Mutating a minibinder against an HTH hxlR-type protein

The target was an HTH hxlR-type domain-containing protein from Alphaproteobacteria.

Target sequence: MENCPIRDVLHRVSDRWSMLIALHLEGGTLRFSELKRCIPDISQRMLSQTLRRLELDGLVERRVYPVVPQRVEYDLTPLGRSLLVPFHLMKNWAEANHATIRKSRSLGRDR

Starting minibinder: NDIARKEITIDFYQVWLMADQAMVDALERMLANGEAEDEEEIERLIRAIREEMREMRRQIRRLRRQIRELQ

Predicted structure:
């Protein structure tokens, strides 16, 4: 069975939720509620499960601050940051072809 | 910063949609060429991928609307 190479790479490295969480953490640490707000279509249960898996795999670090009420933040490890390399390559491809996609839509479908 | 966060999600979904479409095209080609060992499995995969694509398109529209409201 032949599969799309891009989808296979993304799927083999992480699922959709793992990659999206990593992308939001690229800009710095976030709390659980901030991640949920950034990704409104993920359920709270799925976000919790995915963060636990990423932490167990060494891709995300969970930081607990000694304050009241307890403050918990998530950050990428160096290994987790490497997860974004293949995604950024594909994003760059998509941006380079963006004008071509818009032009095709305008010529064929607008009226 | 809120706009930047929403744009990150939009960009991700646009890339993932391209990969999903390529996968659907490959699977449909397998069906058309008689190359599938289990056609029902392949058809089930296509339906699941298309459902995911529809959800991502809905979220992109929602996020774009929210960005317009913030500008």
């Amino acid at each position: 069975m032949e599969n799309c190479p891009i989808r296979d790479v993304l799927h083999r490295v992480s699922d959709r939720w793992s990659m999206l969480i990593a992308l939001h953490l690229e800009g710095g640490t976030l709390r659980f509620s901030e991640l949920k707000r950034c990704i409104p279509d993920i359920s709270q249960r799925m976000l919790s499960q995915t963060l636990r898996r990423l932490e167990l795999d060494g891709l995300v670090e969970r930081r607990v601050y000694p304050v009241v009420p307890q403050r918990v933040e998530y950050d990428l490890t160096p290994l987790g940051r490497s997860l974004l390399v293949p995604f950024h390559l594909m994003k760059n491809w998509a941006e380079a072809n963006h004008a071509t996609i818009r032009k095709s839509r305008s010529l064929g479908r607008d009226r | 910063n809120d706009i930047a966060r929403k744009e990150i999600t939009i960009d991700f979904y646009q890339v993932w949609l391209m990969a999903d479409q390529a996968m659907v095209d490959a699977l449909e080609r397998m069906l058309a060429n008689g190359e599938a060992e289990d056609e029902e499995e392949i058809e089930r995969l296509i339906r699941a991928i298309r459902e995911e694509m529809r959800e991502m398109r809905r979220q992109i529209r929602r996020l774009r609307r929210q960005i317009r409201e913030l500008q």

Every structure here came from a model, and every effect on binding was predicted by evaluating those modelled interfaces, with nothing measured.

Trial 1. We began with three mutations together: M18F in the binder's first helix, and R44L and A48L in its second. The starting design had no reliable placement on the target, so there were no contacts to assign to the old residues. The combination was computed to be favorable, and it became the parent sequence. Leu44 now rested on the target's Pro5, and Leu48 on its Ile6 and Val9, while Phe18 made no consistent contact. The leucines plausibly gave this nonpolar stretch of target helix a matching surface, though no single mutation could be given the credit.

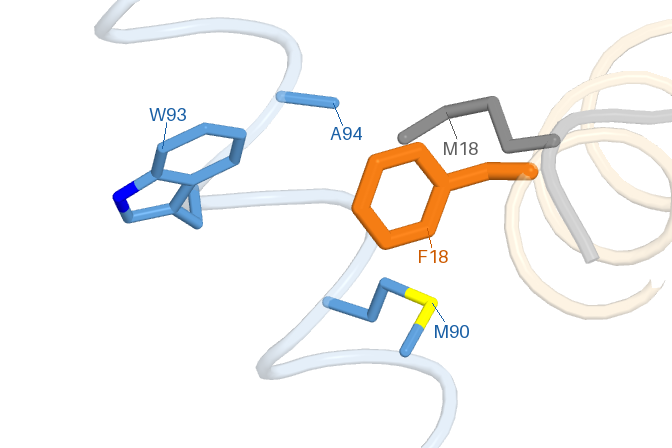
M18F near the target's Met90, Trp93 and Ala94, with the old side chain in gray, the new one in orange and target residues in blue. Here and below, any dashes link polar atoms that lie close in one sampled model; the discussion ignores those that don't recur across predictions.

Trial 2. Next came D20E, in the first helix, where Asp20 formed a salt bridge with the target's Arg12. This was computed to be unfavorable, and the parent sequence stayed. The model could no longer place the binder with confidence. Glutamate keeps the charge but adds a methylene group, so the bridge may have depended on how the carboxylate was positioned in these surroundings.

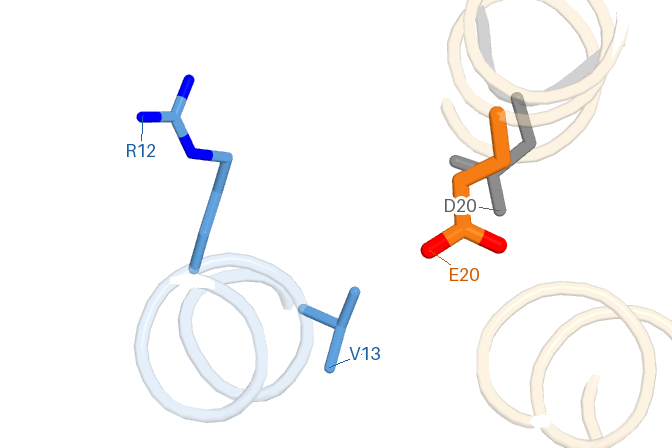
D20E with the target's Arg12 and Val13.

Trial 3. At the same position, D20Y put a tyrosine in place of the aspartate that paired with the target's Arg12. It was computed to be unfavorable and was dropped. Again the binding arrangement was uncertain. Tyrosine is bulky and uncharged, and it probably could not stand in for a carboxylate facing an arginine.

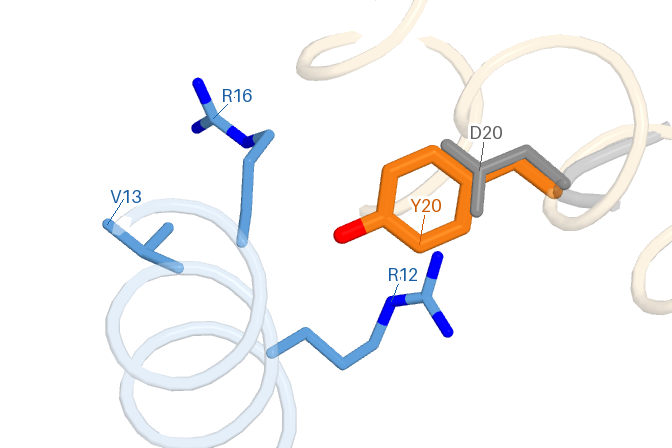
D20Y, laid onto the earlier design's pose, with the target's Arg12, Val13 and Arg16.

Trial 4. Here we had F12Y and Y13F in the first helix, with E52H in the second. The binder's Phe12 sat among the target's Arg16, Met19, Leu20, Leu23 and Phe87. Its Tyr13 only grazed the target's Arg16, Trp17, Leu20 and Asp41, and its Glu52 made a salt bridge with the target's Arg12. The set was computed to be strongly unfavorable and was discarded. No dependable complex emerged. Adding a hydroxyl in a largely nonpolar site, removing one from the next residue, or giving up a negative charge could each have contributed.

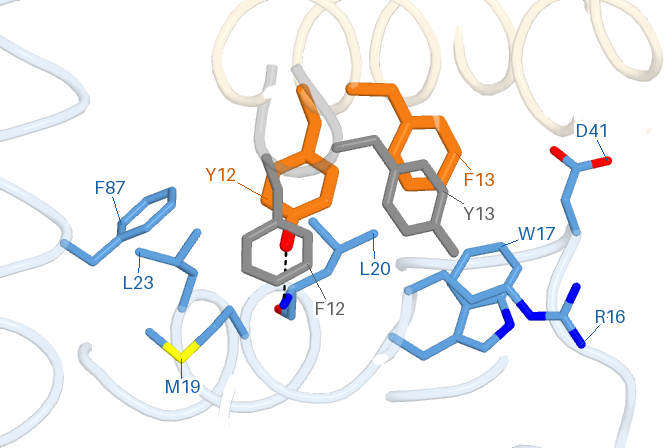
F12Y and Y13F with the target's Arg16, Trp17, Met19, Leu20, Leu23, Asp41 and Phe87.

Trial 5. K6L changed a lysine early in the first helix that had no lasting contact with the target. The mutation was computed to be favorable and joined the parent sequence. Leu6 lay against Pro40, in a target loop. Elsewhere, the binder's Leu63 also reached Pro40 and its Met56 met the target's Arg16, while its Asp11 and Trp16 lost contact with the target's Lys91 and Asp15, respectively. A proline ring offers a nonpolar surface, and covering it with leucines may have helped settle both binder helices against this loop.

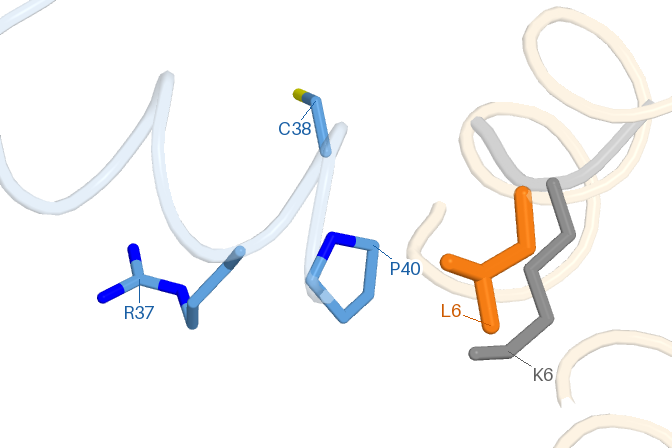
K6L with the target's Arg37, Cys38 and Pro40.

Trial 6. D20E was then tried on the updated parent sequence, in which Asp20 still bridged to the target's Arg12. Once more it was computed to be unfavorable, and it was not kept. This time the contacts could be read: Glu20 only brushed Arg12, and the salt bridge was gone. In this background, the shorter acid seemed better placed to meet the arginine.

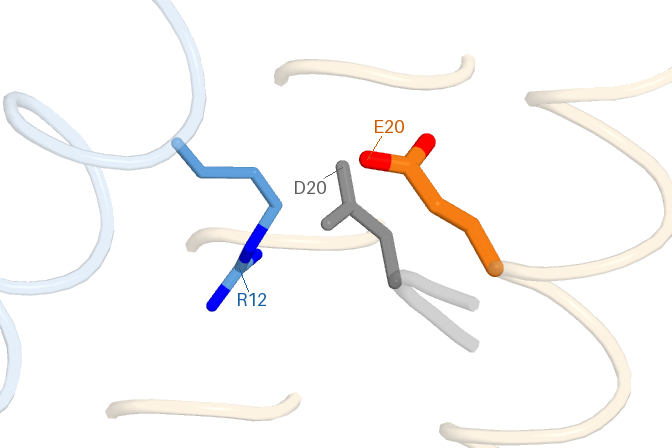
D20E with the target's Arg12.

Trial 7. E41D shortened an acid in the second helix that leaned on the target's Pro5. The effect was computed to be roughly neutral, so Glu41 remained. Aspartate touched the same proline. With no salt bridge to maintain here, the exact reach of the side chain apparently mattered little.

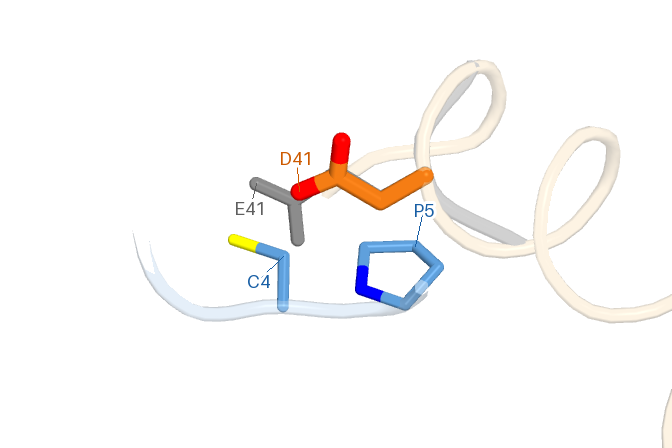
E41D, with the old binder laid onto the new pose, beside the target's Cys4 and Pro5.

Trial 8. Back in the first helix, I8M replaced an isoleucine that packed against the target's Leu23 and His24. This was computed to be favorable, and Met8 was carried forward. Methionine had the same partners, so the contacts alone did not explain the gain. Its flexible chain may have fitted their surface more comfortably than isoleucine, which branches close to the backbone.

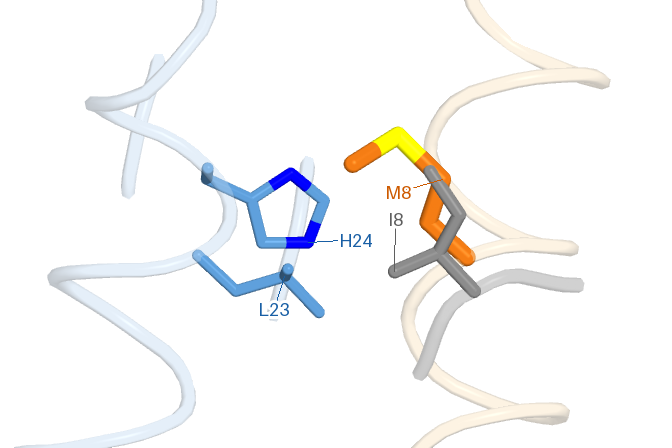
I8M with the target's Leu23 and His24.

Trial 9. I60W introduced a large aromatic residue in the second helix, at an isoleucine with no regular target partner. It was computed to be unfavorable, and Ile60 stayed. Tryptophan found no regular partner either, so the contacts offered no explanation. The extra bulk might have disturbed the binder's own packing.

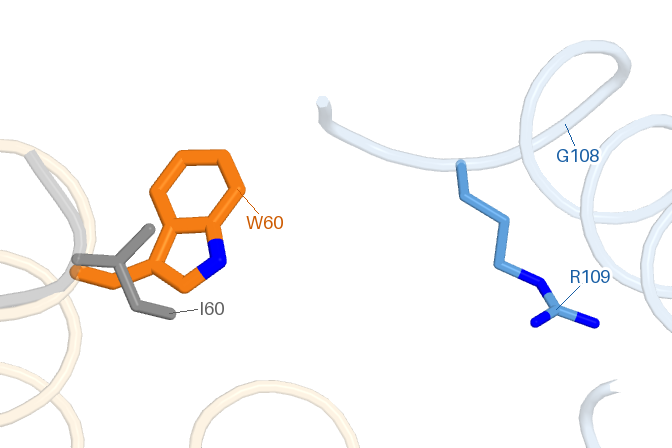
I60W with the target's Gly108 and Arg109.

Trial 10. One position earlier, Q59R altered a glutamine that rested against Asp41 in the target's loop. The substitution was computed to be unfavorable and was left behind. Yet Arg59 packed against the target's Trp17 and Asp41, formed a salt bridge with Asp41 and hydrogen-bonded to its backbone. Those contacts did not account for the outcome. Immobilizing a long side chain and stripping water from charged groups both carry costs, which may have outweighed the new interactions.

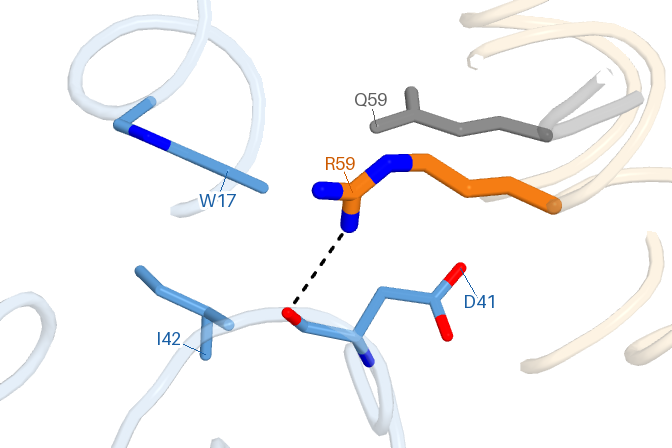
Q59R with the target's Trp17, Asp41 and Ile42.

Trial 11. D25E lengthened an aspartate in the first helix that made only glancing contact with the target's Arg105. The result was computed to be essentially unchanged, and the parent sequence stood. Glu25 held no persistent contact, which suggested that this peripheral encounter had been contributing little.

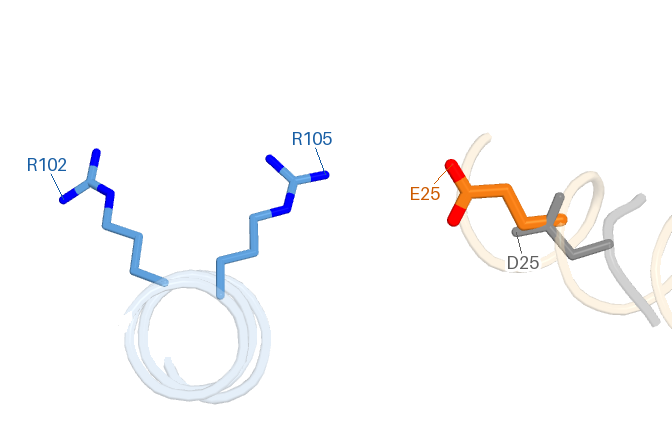
D25E with the target's Arg102 and Arg105.

Trial 12. T9W took us to a threonine in the first helix that packed on the target's Leu20 and hydrogen-bonded to both its His24 and the backbone of its Cys38. This mutation was computed to be highly unfavorable, so Thr9 was retained. The variant had no well-defined position on the target. Threonine offers a methyl group for packing and a hydroxyl for hydrogen bonding in very little space. Tryptophan probably crowded the site and could not reproduce those bonds.

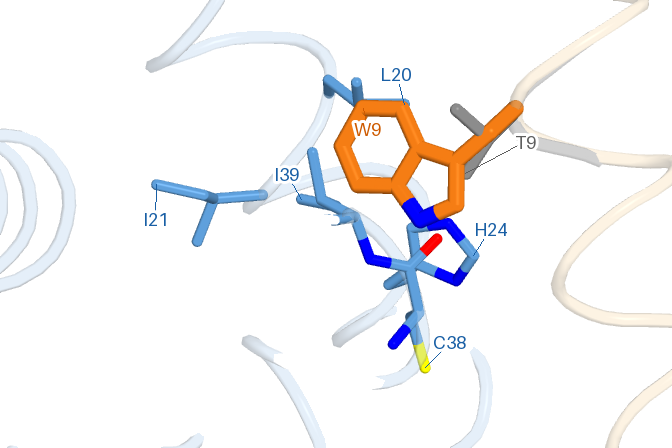
T9W, laid onto the earlier design's pose, with the target's Leu20, Ile21, His24, Cys38 and Ile39.

Trial 13. L63I exchanged one isomer for another in the second helix, where Leu63 covered the target's Pro40. The swap was computed to be unfavorable and was not adopted. Ile63 still touched the proline, so no lost partner explained it. Isoleucine's earlier branch may have given a poorer fit, and it also tends to suit helices less well than leucine.

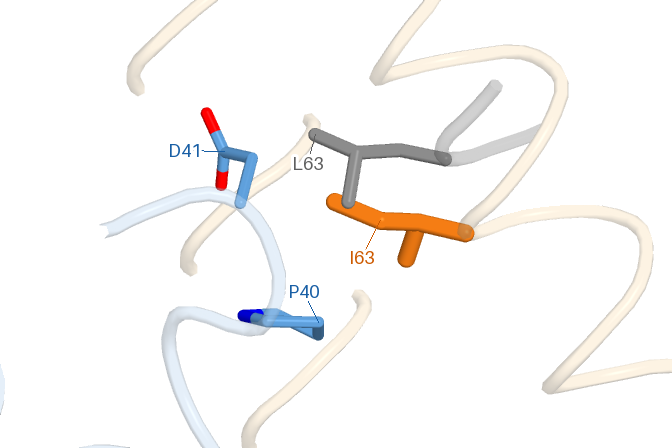
L63I with the target's Pro40 and Asp41.

Trial 14. E52F returned to the middle of the second helix. In the current parent sequence, Glu52 packed against the target's Val13 and made its salt bridge with the target's Arg16. Phenylalanine here was computed to be very unfavorable and was rejected. The model lost confidence in where the binder sat. An aromatic ring could in principle cover a valine, but it would leave the arginine without this charged partner, and that was a likely cost.

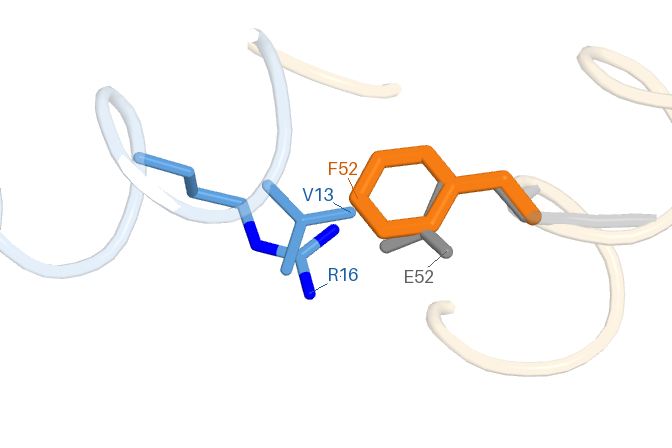
E52F, laid onto the earlier design's pose, with the target's Val13 and Arg16.

Trial 15. This trial combined Q14K in the first helix with E52N and M56I in the second. Gln14 had no stable target contact, Glu52 engaged the target's Val13 and Arg16, and Met56 lay along that same arginine. Together they were computed to be strongly unfavorable, and none was kept. No trustworthy placement remained. Losing the charge at position 52 fitted the previous result, although the other two mutations could have shared the blame.

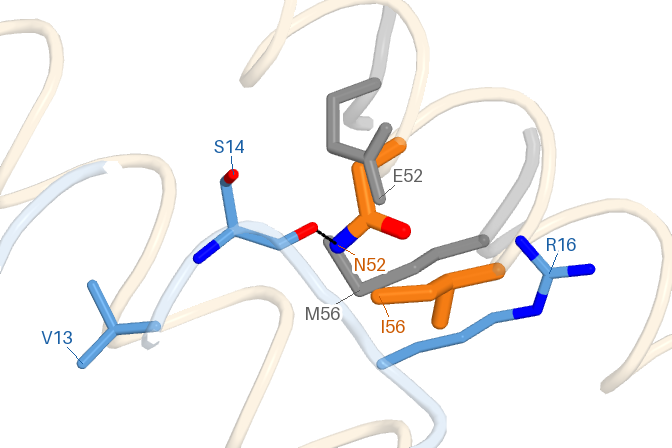
E52N and M56I with the target's Val13, Ser14 and Arg16.

Trial 16. Another combination followed: M8L in the first helix, E37P in the binder's loop and E41A in the second helix. Met8 touched the target's Leu23 and His24, Glu37 had no consistent partner, and Glu41 touched the target's Pro5. The net effect was computed to be about neutral, leaving the parent sequence as it was. Leu8 and Ala41 kept those contacts, and Pro37 gained none. The binder's Arg5 picked up the target's Leu30, while its Thr9 stopped packing on the target's Leu20. These positions seemed tolerant, though opposing effects could have cancelled.

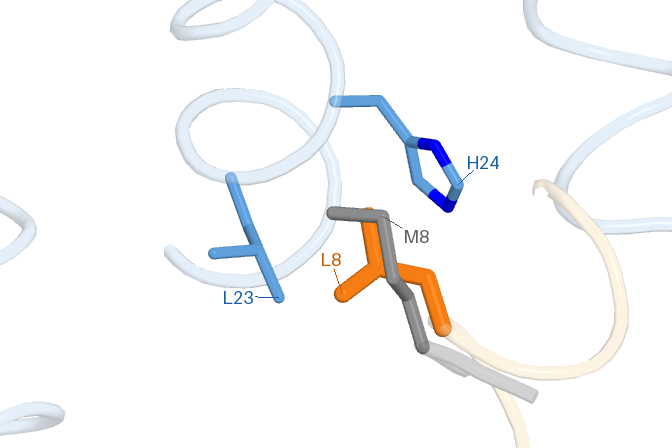
M8L with the target's Leu23 and His24.

Trial 17. E52L put an aliphatic side chain in place of the glutamate that packed on the target's Val13 and paired with its Arg16. It was computed to be markedly unfavorable, and Glu52 stayed. The binder again lacked a clear docking position. Leucine is much closer to glutamate in size than phenylalanine is, so the missing carboxylate looked a better explanation than bulk. Histidine and asparagine, each tried alongside other mutations, also lacked that group.

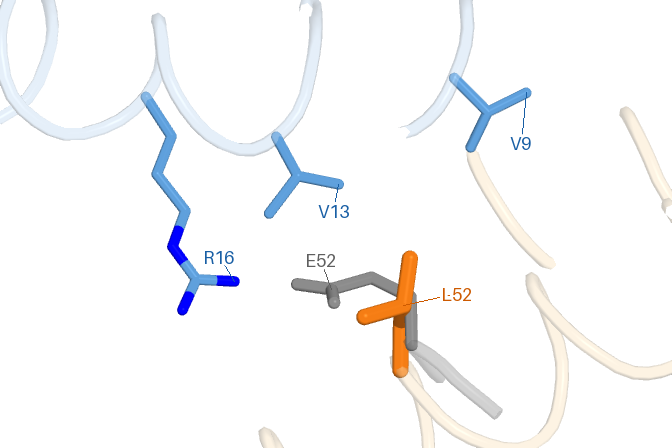
E52L, laid onto the earlier design's pose, with the target's Val9, Val13 and Arg16.

Trial 18. I49T made a residue in the second helix smaller and more polar, at a spot where isoleucine just skimmed the target's Val9. The change was computed to be favorable and entered the parent sequence. Thr49 touched Val9 just as lightly, so the contacts did not reveal why. A smaller side chain may have let neighboring residues settle better.

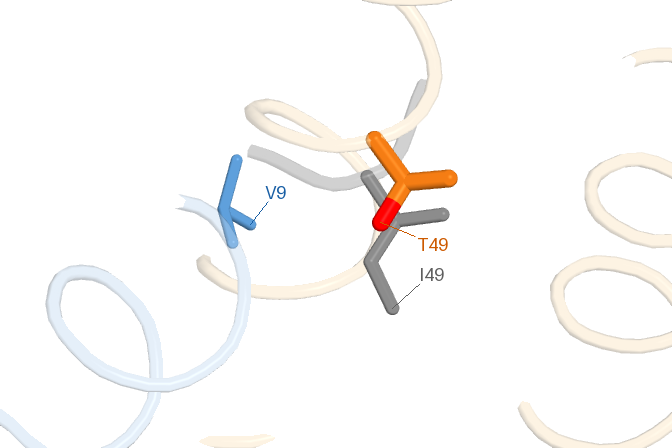
I49T with the target's Val9.

Trial 19. Y13H and D20E in the first helix came together with I42T in the second. The binder's Tyr13 now packed on the target's Leu20 and Asp41 and hydrogen-bonded to the latter. Its Asp20 bridged to the target's Arg12, and Ile42 had no steady partner. The trio was computed to be about neutral and was not carried forward. His13 hydrogen-bonded to the target's Arg16 and Asp41 and packed on its Trp17, while Thr42 stayed without a partner. Glu20 both packed against Arg12 and kept the salt bridge, and the binder's Trp16 also reached that arginine. So glutamate could make the bridge in this setting, perhaps helped by the accompanying mutations or by those adopted since it was last tried.

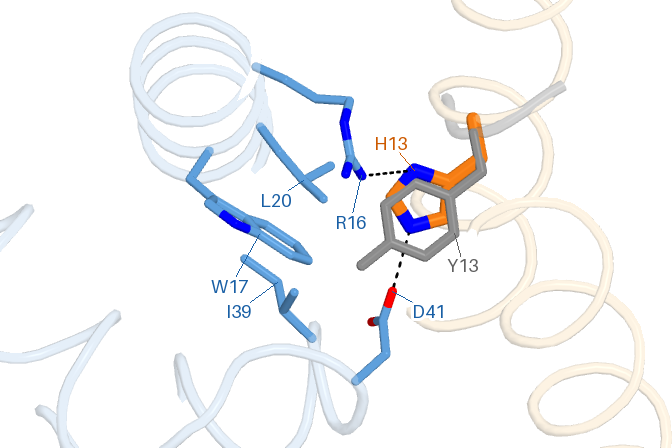
Y13H with the target's Arg16, Trp17, Leu20, Ile39 and Asp41.

The best design overall was therefore the one from trial 18, carrying K6L, I8M, M18F, R44L, A48L and I49T. It was computed to be far more favorable than the start, and its interface was predicted with confidence.

Final minibinder: NDIARLEMTIDFYQVWLFADQAMVDALERMLANGEAEDEEEIELLIRLTREEMREMRRQIRRLRRQIRELQ

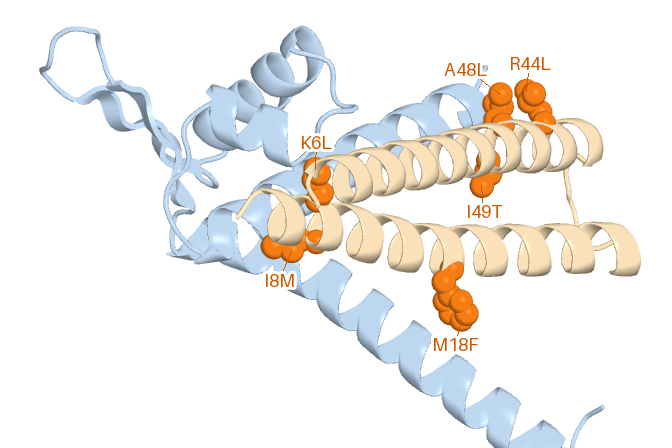
The whole final complex, with the target in pale blue, the binder in pale orange and the side chains that differ from the start as orange spheres.

So what did this target want? The predictions favored broad nonpolar coverage from both binder helices. In the first, Phe12 occupied the site around the target's Met19, Leu20, Leu23 and Phe87, and Met8 covered the target's Leu23 and His24. The binder's Val15, Trp16 and Phe18 extended that surface across the target's helical stretch from Phe87 to Asn97, although their individual contributions were never isolated. In the second helix, leucines 44, 45 and 48 gathered around the target's Pro5, with Leu48 also reaching its Ile6 and Val9. Leucines at binder positions 6 and 63 were favored against the target's Pro40.

The predictions also favored a few well-placed polar groups: glutamate at binder position 52 for the target's Arg16, an acid at 20 for its Arg12, with aspartate the safer choice, and a small hydrogen-bonding threonine at 9 for its His24 and Cys38 backbone. Tyrosine at binder position 13 supplied a hydrogen bond to the target's Asp41, threonine was preferred to isoleucine at 49, and positions 25 and 41 tolerated the changes tried. The models argued most strongly against removing the charge at 52 or putting a bulky ring at 9. They also disfavored tyrosine at 20, tryptophan at 60, isoleucine at 63 and, despite its new salt bridge, arginine at 59.